The target is a nuclease from an unclassified Limnohabitans.

Target sequence: MVTHVSDGDTVWVQPLQGGEAKKIRLLGLDAPEVCQAWGPQSREALHGVLQGQLVEVQGRYRDTYGRLLANISRQGHDVGAWMVAQGHAWSSGYQQRAGPYDALQMQAQSQHLGLFADGRAVPPRAFRKRFGSCH

Starting nanobody, numbered sequentially along the chain: QLQLQESGPGLVKPSETLSLTCTVSGGSINNIFISWSWIRQPPGKGLEWIGHILSKGFAEYNPSLKNRVTISVDTSKNQFSLKLSSVTAADTAVYYCARNGLESLGSRSRGQGTLVTVSS

Modelled complex:
Amino acid sequence: MVTHVSDGDTVWVQPLQGGEAKKIRLLGLDAPEVCQAWGPQSREALHGVLQGQLVEVQGRYRDTYGRLLANISRQGHDVGAWMVAQGHAWSSGYQQRAGPYDALQMQAQSQHLGLFADGRAVPPRAFRKRFGSCH
Amino acid sequence: QLQLQESGPGLVKPSETLSLTCTVSGGSINNIFISWSWIRQPPGKGLEWIGHILSKGFAEYNPSLKNRVTISVDTSKNQFSLKLSSVTAADTAVYYCARNGLESLGSRSRGQGTLVTVSS
């Protein structure tokens, strides 16, 4: 069960059998920081579809901060794909490799959806490099 | 096959509220992973995303318009609507409603558009 949505790509989940809540970082996307333009909207979009809901978590690895890097689905739908398709996050590929949601991002950009509406969107990686993370 | 049809007045006076309705046929509007969008194209300019609404009524808007725009959904009529307040001549455009979902995002799921002219 999703118990908290921290930002547009990070949630907390409570296992159905109990135990400690786990912090999940969604794989394949990079949402605006909560203090970045569209950050609050991206978080609210994810909150609207996940808060208090039962989800399927497909964990791949843990990062150096102890977050589980995972895909999340609800009712058979890839939530990360949905976030990118709606203009709430960037597809995040490694180096020159294709990101898993690049086609969805291109479509969202061509339609100026969500975070792409004003044409001056700054990728979160570039924002973090200049300003760091939000609190 | 799913179809979208815009309806509403083609002429709106300055300072009044532009009001449009999109009727969805051939499918249900009530899907948690589909957003229902309004977009517009002013004469001689590119497309501008106005905003969208999700199935539970959560709406998000273009920051440049957010103080003047409301999008709402009526699941009983399979419709969603746009209200844009305090219009000026700059709001003259062809207005489209659109369905945005996974995999089939936008290309065949847009209405024909309706011209709305803001004029005295």

Every structure and outcome here comes from a computer prediction, with nothing measured in a laboratory.

Q: The starting nanobody is the first parent, the design against which a change is judged. Its Phe33, in CDR1, rests against target Arg74, His77 and Trp82, with a backbone hydrogen bond to Trp82. What does Phe33Leu do?

A: The calculation strongly disfavors it and finds no reliable binding pose. Leucine is still hydrophobic, but probably cannot replace a broad, flat ring among these flat target groups.

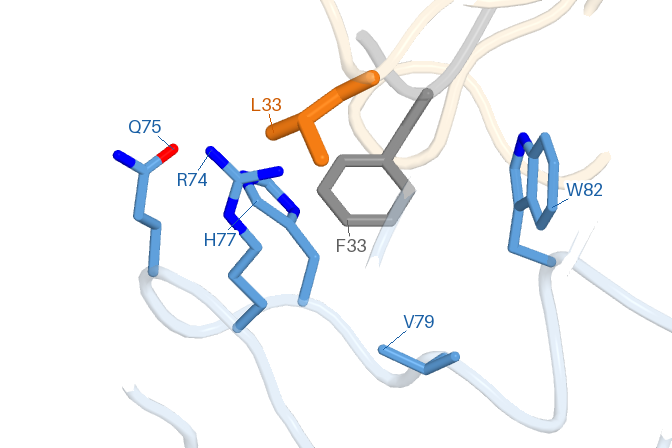
Phe33Leu is shown near target Arg74, His77 and Trp82, with the old side chain gray, the new one orange and target residues blue. Each close-up shows one of several predicted models, with close polar atoms joined by dashes; the text goes by what most predictions agree on, which may be fewer bonds.

Q: What about Phe33Tyr, which adds a hydroxyl to the ring lying against target Arg74, His77 and Trp82?

A: This too is heavily disfavored, and the binder's placement becomes uncertain. Aromatic character alone seems insufficient: the site may lack room or a partner for the hydroxyl.

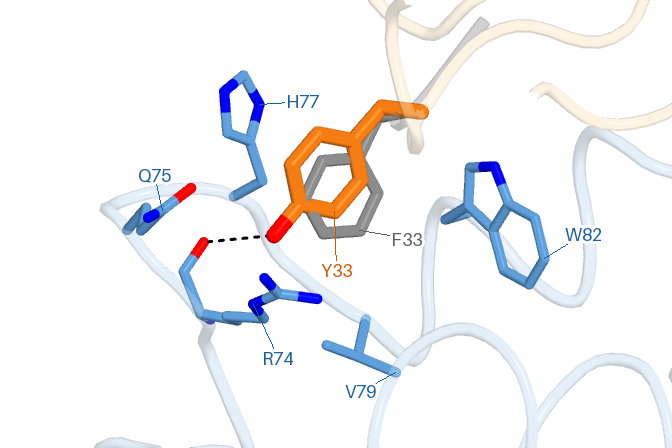
Phe33Tyr is shown with target Arg74, His77, Val79 and Trp82.

Q: Binder Ser35, also in CDR1, hydrogen-bonds to target Gln86. How does Ser35Gly fare?

A: It is disfavored by a wide margin, with no dependable model of the complex. Glycine lacks the hydroxyl and loosens the backbone, and either could explain the loss.

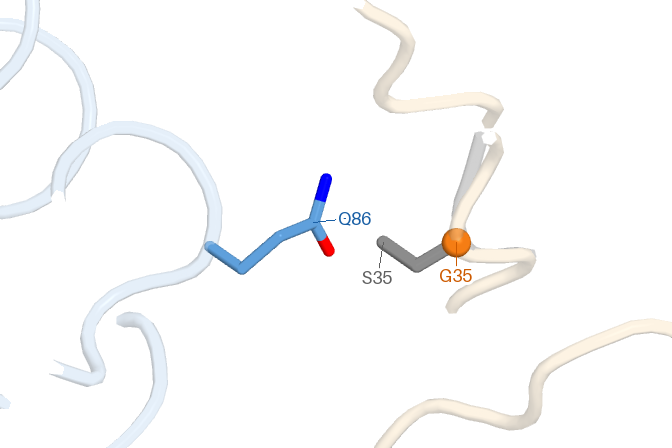
Ser35Gly is shown beside target Gln86.

Q: In CDR3, binder Leu105 touches target Ala85. What happens with its isomer, in Leu105Ile?

A: The calculation is indifferent, so the parent stays. Isoleucine meets target Leu104 instead, while binder Phe33 gains contact with target Val49 and binder Leu102 with target Leu104. The new packing appears to be an even trade.

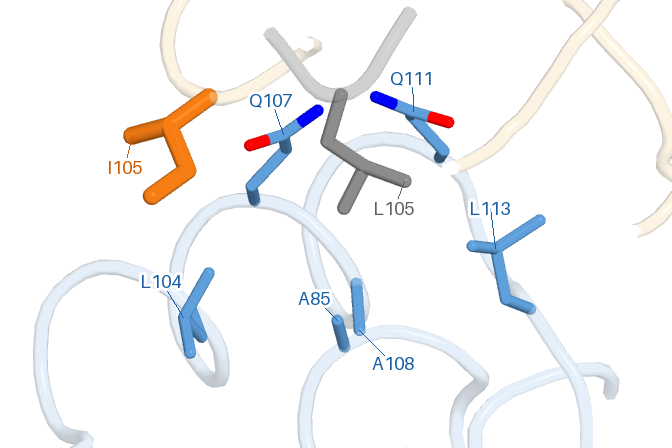
Leu105Ile is shown near target Ala85, Leu104 and Gln107.

Q: Binder Leu102, in the same loop, lies against target Ala81 and Trp82. What does the trial of Leu102Asn show?

A: The change is sharply disfavored, leaving no trustworthy pose. Asparagine is similar in size, but its polar amide is probably costly to bury against this nonpolar stretch of helix.

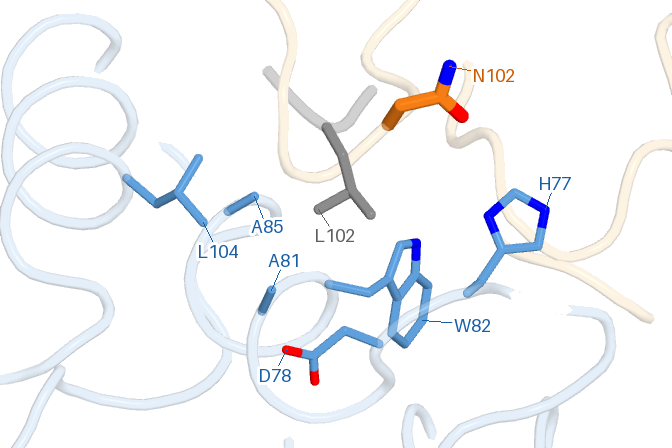
Leu102Asn is shown with target Ala81, Trp82 and their neighbors.

Q: Binder Ile32, in CDR1, leans on target Arg74. How does Ile32Gln compare with the parent?

A: It is strongly disfavored, and no convincing complex emerges. Although glutamine can hydrogen-bond with arginine, a branched hydrophobic side chain may fit better here, perhaps along the arginine's carbon stem.

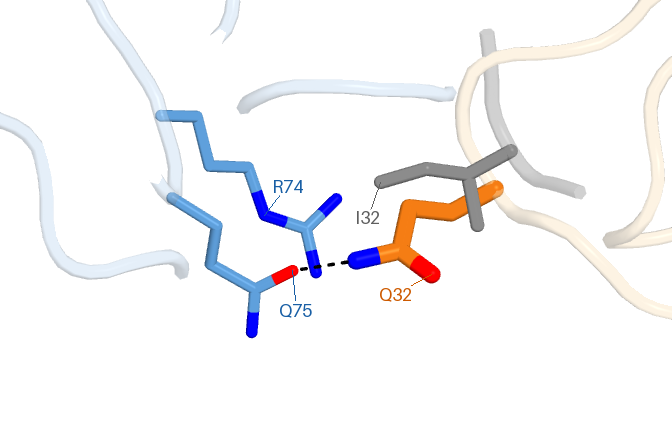
Ile32Gln is shown beside target Arg74 and Gln75.

Q: Binder Glu103, in CDR3, has no consistent contact with the target. What comes of removing its charge with Glu103Gln?

A: The result is neutral, and the parent is kept. Glutamine finds no regular partner either, and the backbone hydrogen bond from binder Asn100 to target Gln86 disappears. The charge seems to matter little.

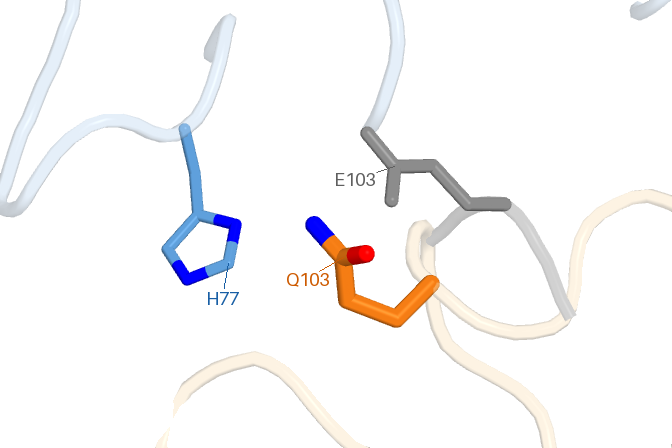
Glu103Gln is shown near target His77, with the old binder laid onto the new pose.

Q: Binder His52, in CDR2, only grazes target Gln86 and His88. What is the effect of His52Tyr?

A: The calculation disfavors it and cannot place the binder with confidence. The larger ring might crowd the interface, though such faint contacts do not settle the cause.

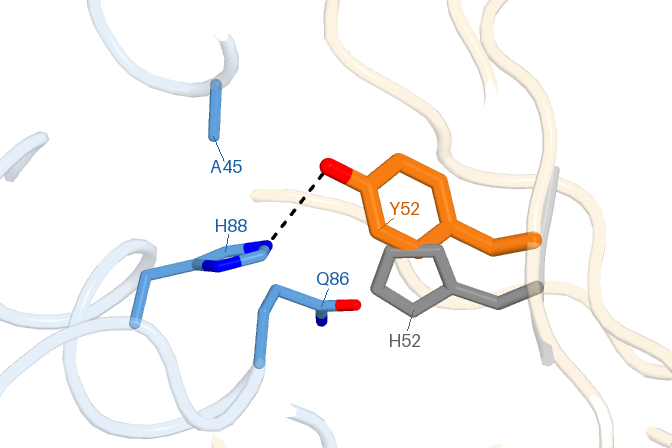
His52Tyr is shown with target Ala45, Gln86 and His88.

Q: Nearby, binder Leu54 just brushes target Trp82. How does Leu54Pro turn out?

A: It is heavily disfavored and yields no reliable pose. That light contact hardly explains so large a loss. Proline restricts the backbone and lacks an amide hydrogen, so it may distort CDR2.

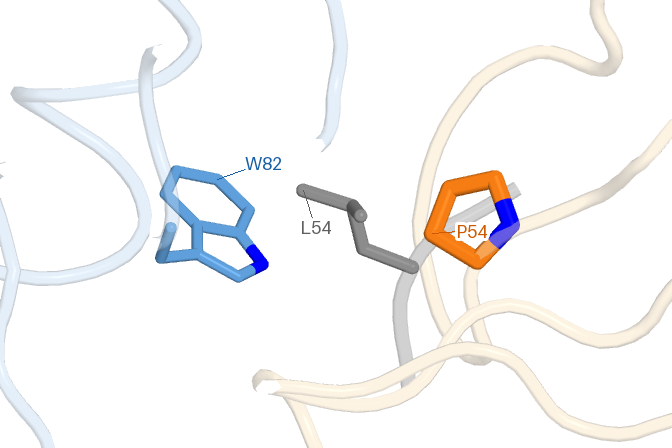
Leu54Pro is shown beside target Trp82.

Q: What if Leu105Phe puts a ring where the binder's leucine meets target Ala85?

A: It is neither favored nor disfavored, and leucine stays. Phenylalanine keeps the contact with target Ala85, reaches Leu104 and makes a backbone hydrogen bond to Gln107. Binder Glu60 also packs against target His88. Extra contacts need not improve predicted binding.

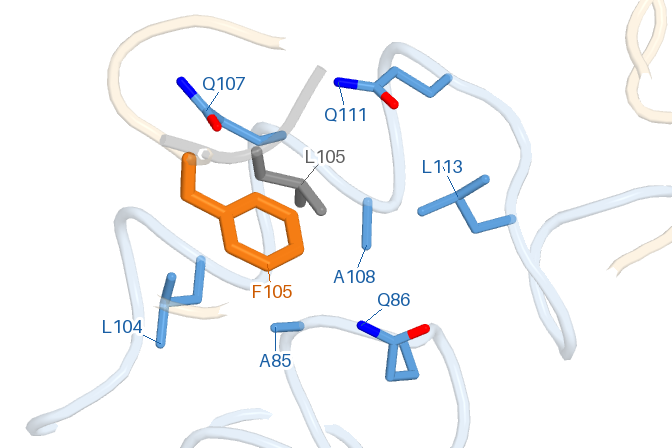
Leu105Phe is shown with target Ala85, Leu104 and Gln107.

Q: Phe33Arg replaces the binder ring beside target Arg74, His77 and Trp82 with a long, charged side chain. What follows?

A: The calculation disfavors it by a large margin, leaving the pose in doubt. Loss of the nonpolar ring is the likely cause, perhaps compounded by repulsion from target Arg74.

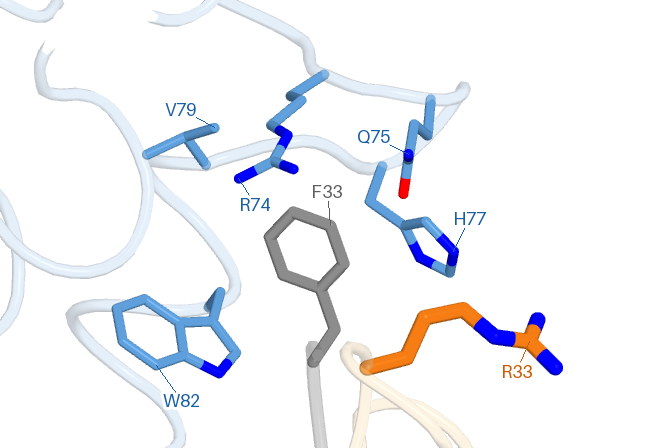
Phe33Arg is laid onto the earlier design's pose near target Arg74, His77 and Trp82.

Q: Leu105Val shortens the binder side chain that touches target Ala85. How does this trial go?

A: It comes out about level with the parent and is not carried forward. Valine contacts target Gln107 instead. With leucine, isoleucine, phenylalanine and valine all comparable, this position seems tolerant of hydrophobic size and shape.

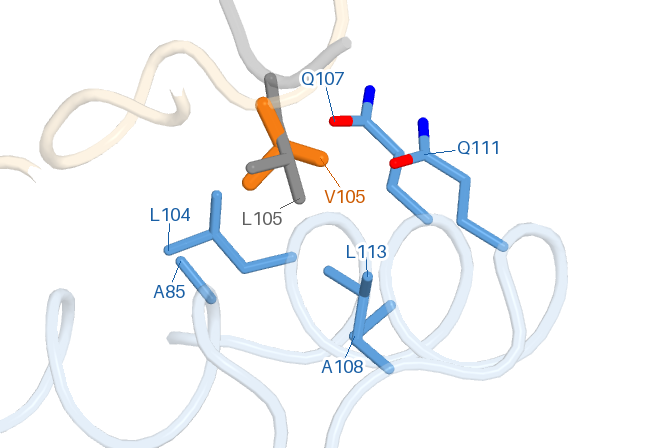
Leu105Val is shown near target Ala85, Leu104 and Gln107.

Q: Binder Tyr61, in CDR2, makes only glancing contact with target Trp38. What does Tyr61Ile do?

A: It is disfavored, with no dependable placement of the binder. Target contacts offer little explanation; the tyrosine may instead support the nanobody's own structure.

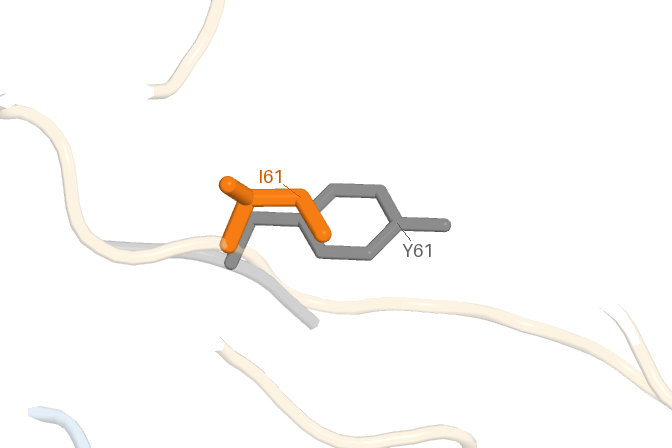
Tyr61Ile is shown with no target residue close enough to draw.

Q: How does Phe33His fare, setting a smaller, polar ring where the binder meets target Arg74, His77 and Trp82?

A: It is strongly disfavored and gives no credible pose. Taken with leucine, tyrosine and arginine, this suggests that the site needs phenylalanine's particular combination of size, flatness and nonpolar surface.

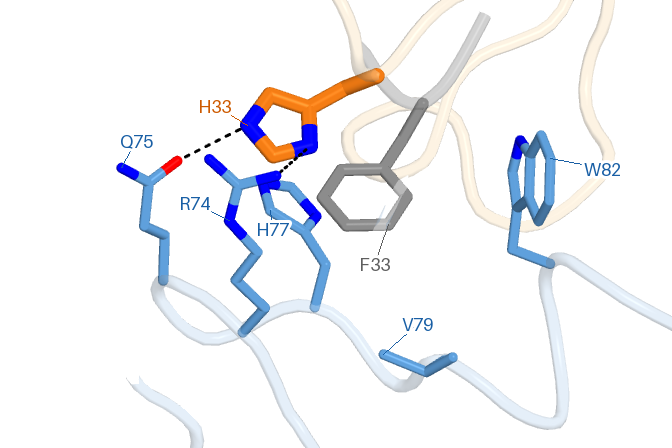
Phe33His is shown with target Arg74, His77, Val79 and Trp82.

Q: Binder Glu60, in CDR2, sits against target Trp38 and Gln41 and hydrogen-bonds to His88. What happens with Glu60Phe?

A: The calculation strongly favors it, and this variant becomes the parent. The ring contacts target Trp38, Gln41, Glu44, Ala45 and His88. Binder His52 now also rests on target Gln86, and binder Phe58 on target Gly48. Broader packing probably outweighs the lost hydrogen bond, and removing a negative charge near target Glu44 may help.

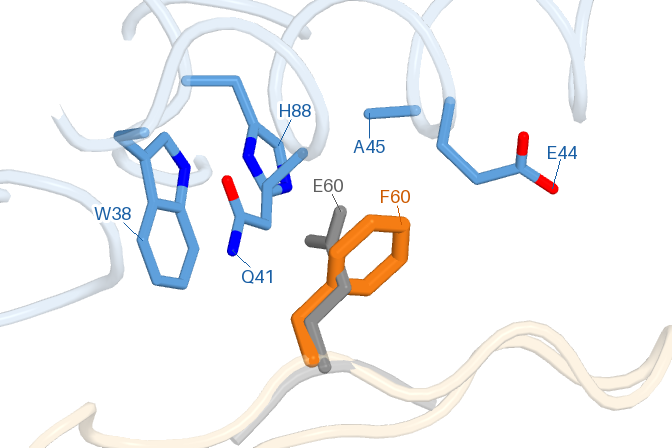
Glu60Phe is shown among target Trp38, Gln41, Glu44, Ala45 and His88.

Q: In the parent carrying Phe60, binder Phe58 of CDR2 lies against target Gly48. What is the effect of Phe58Leu?

A: It is favored by the calculation and is kept. Leucine only skims target Glu44 and Gly48, while binder Lys56 gains a hydrogen bond to the backbone of target Gly48. The smaller side chain may let the loop settle where that bond can form.

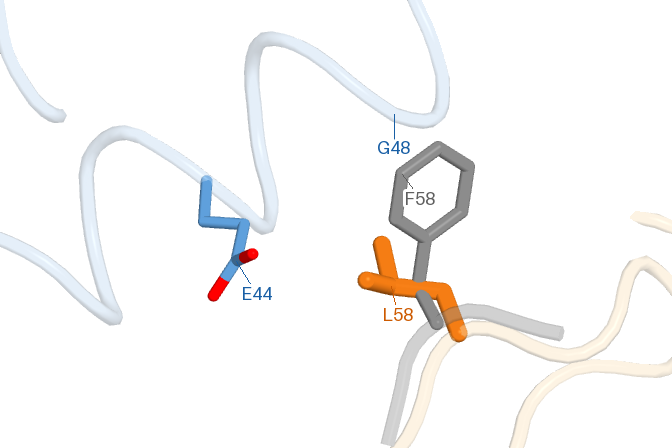
Phe58Leu is shown beside target Glu44 and Gly48.

Q: Which design ranks highest overall?

A: The variant carrying Glu60Phe and Phe58Leu is strongly favored over the start, and its interface is predicted with confidence.

Its sequence: QLQLQESGPGLVKPSETLSLTCTVSGGSINNIFISWSWIRQPPGKGLEWIGHILSKGLAFYNPSLKNRVTISVDTSKNQFSLKLSSVTAADTAVYYCARNGLESLGSRSRGQGTLVTVSS

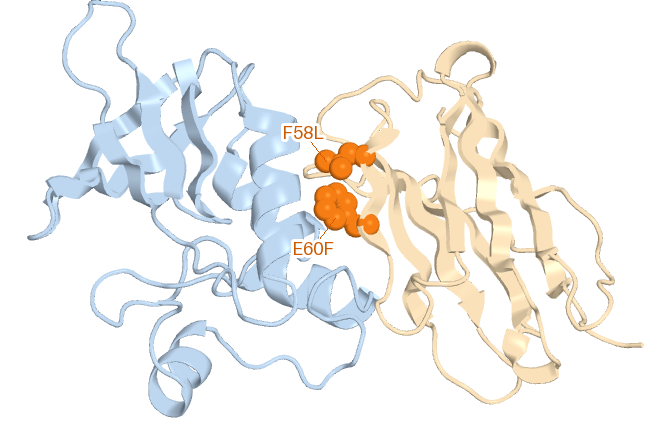
The whole final complex is shown with the target pale blue, the binder pale orange and the side chains that differ from the start as orange spheres.

Q: What does this target want from a binder?

A: The predictions favor phenylalanine at two binder positions: 33, against target Arg74, His77 and Trp82, and 60, among target Trp38, His88 and the helix bearing Gln41 to Ala45. They also favor keeping the binder's hydrophobic Ile32 and Leu102, and its Ser35 as a hydrogen-bond partner for target Gln86. With Phe60 present, leucine is preferred to phenylalanine at binder position 58.

The modelled interface also includes the binder's framework Trp49, lying on target loops around Trp38 and His112 to Ala117, and binder Asn100, hydrogen-bonded to target Gln86 and Gln111, though no trial tests either. Binder position 105 accepts several hydrophobic side chains, and 103 accepts glutamine, without predicted gain. The calculations argue against polar replacements at 32, 33 and 102, leucine at 33, glycine at 35, tyrosine at 52, proline at 54 and isoleucine at 61. Those last three suggest that a residue can matter even when it scarcely reaches the target.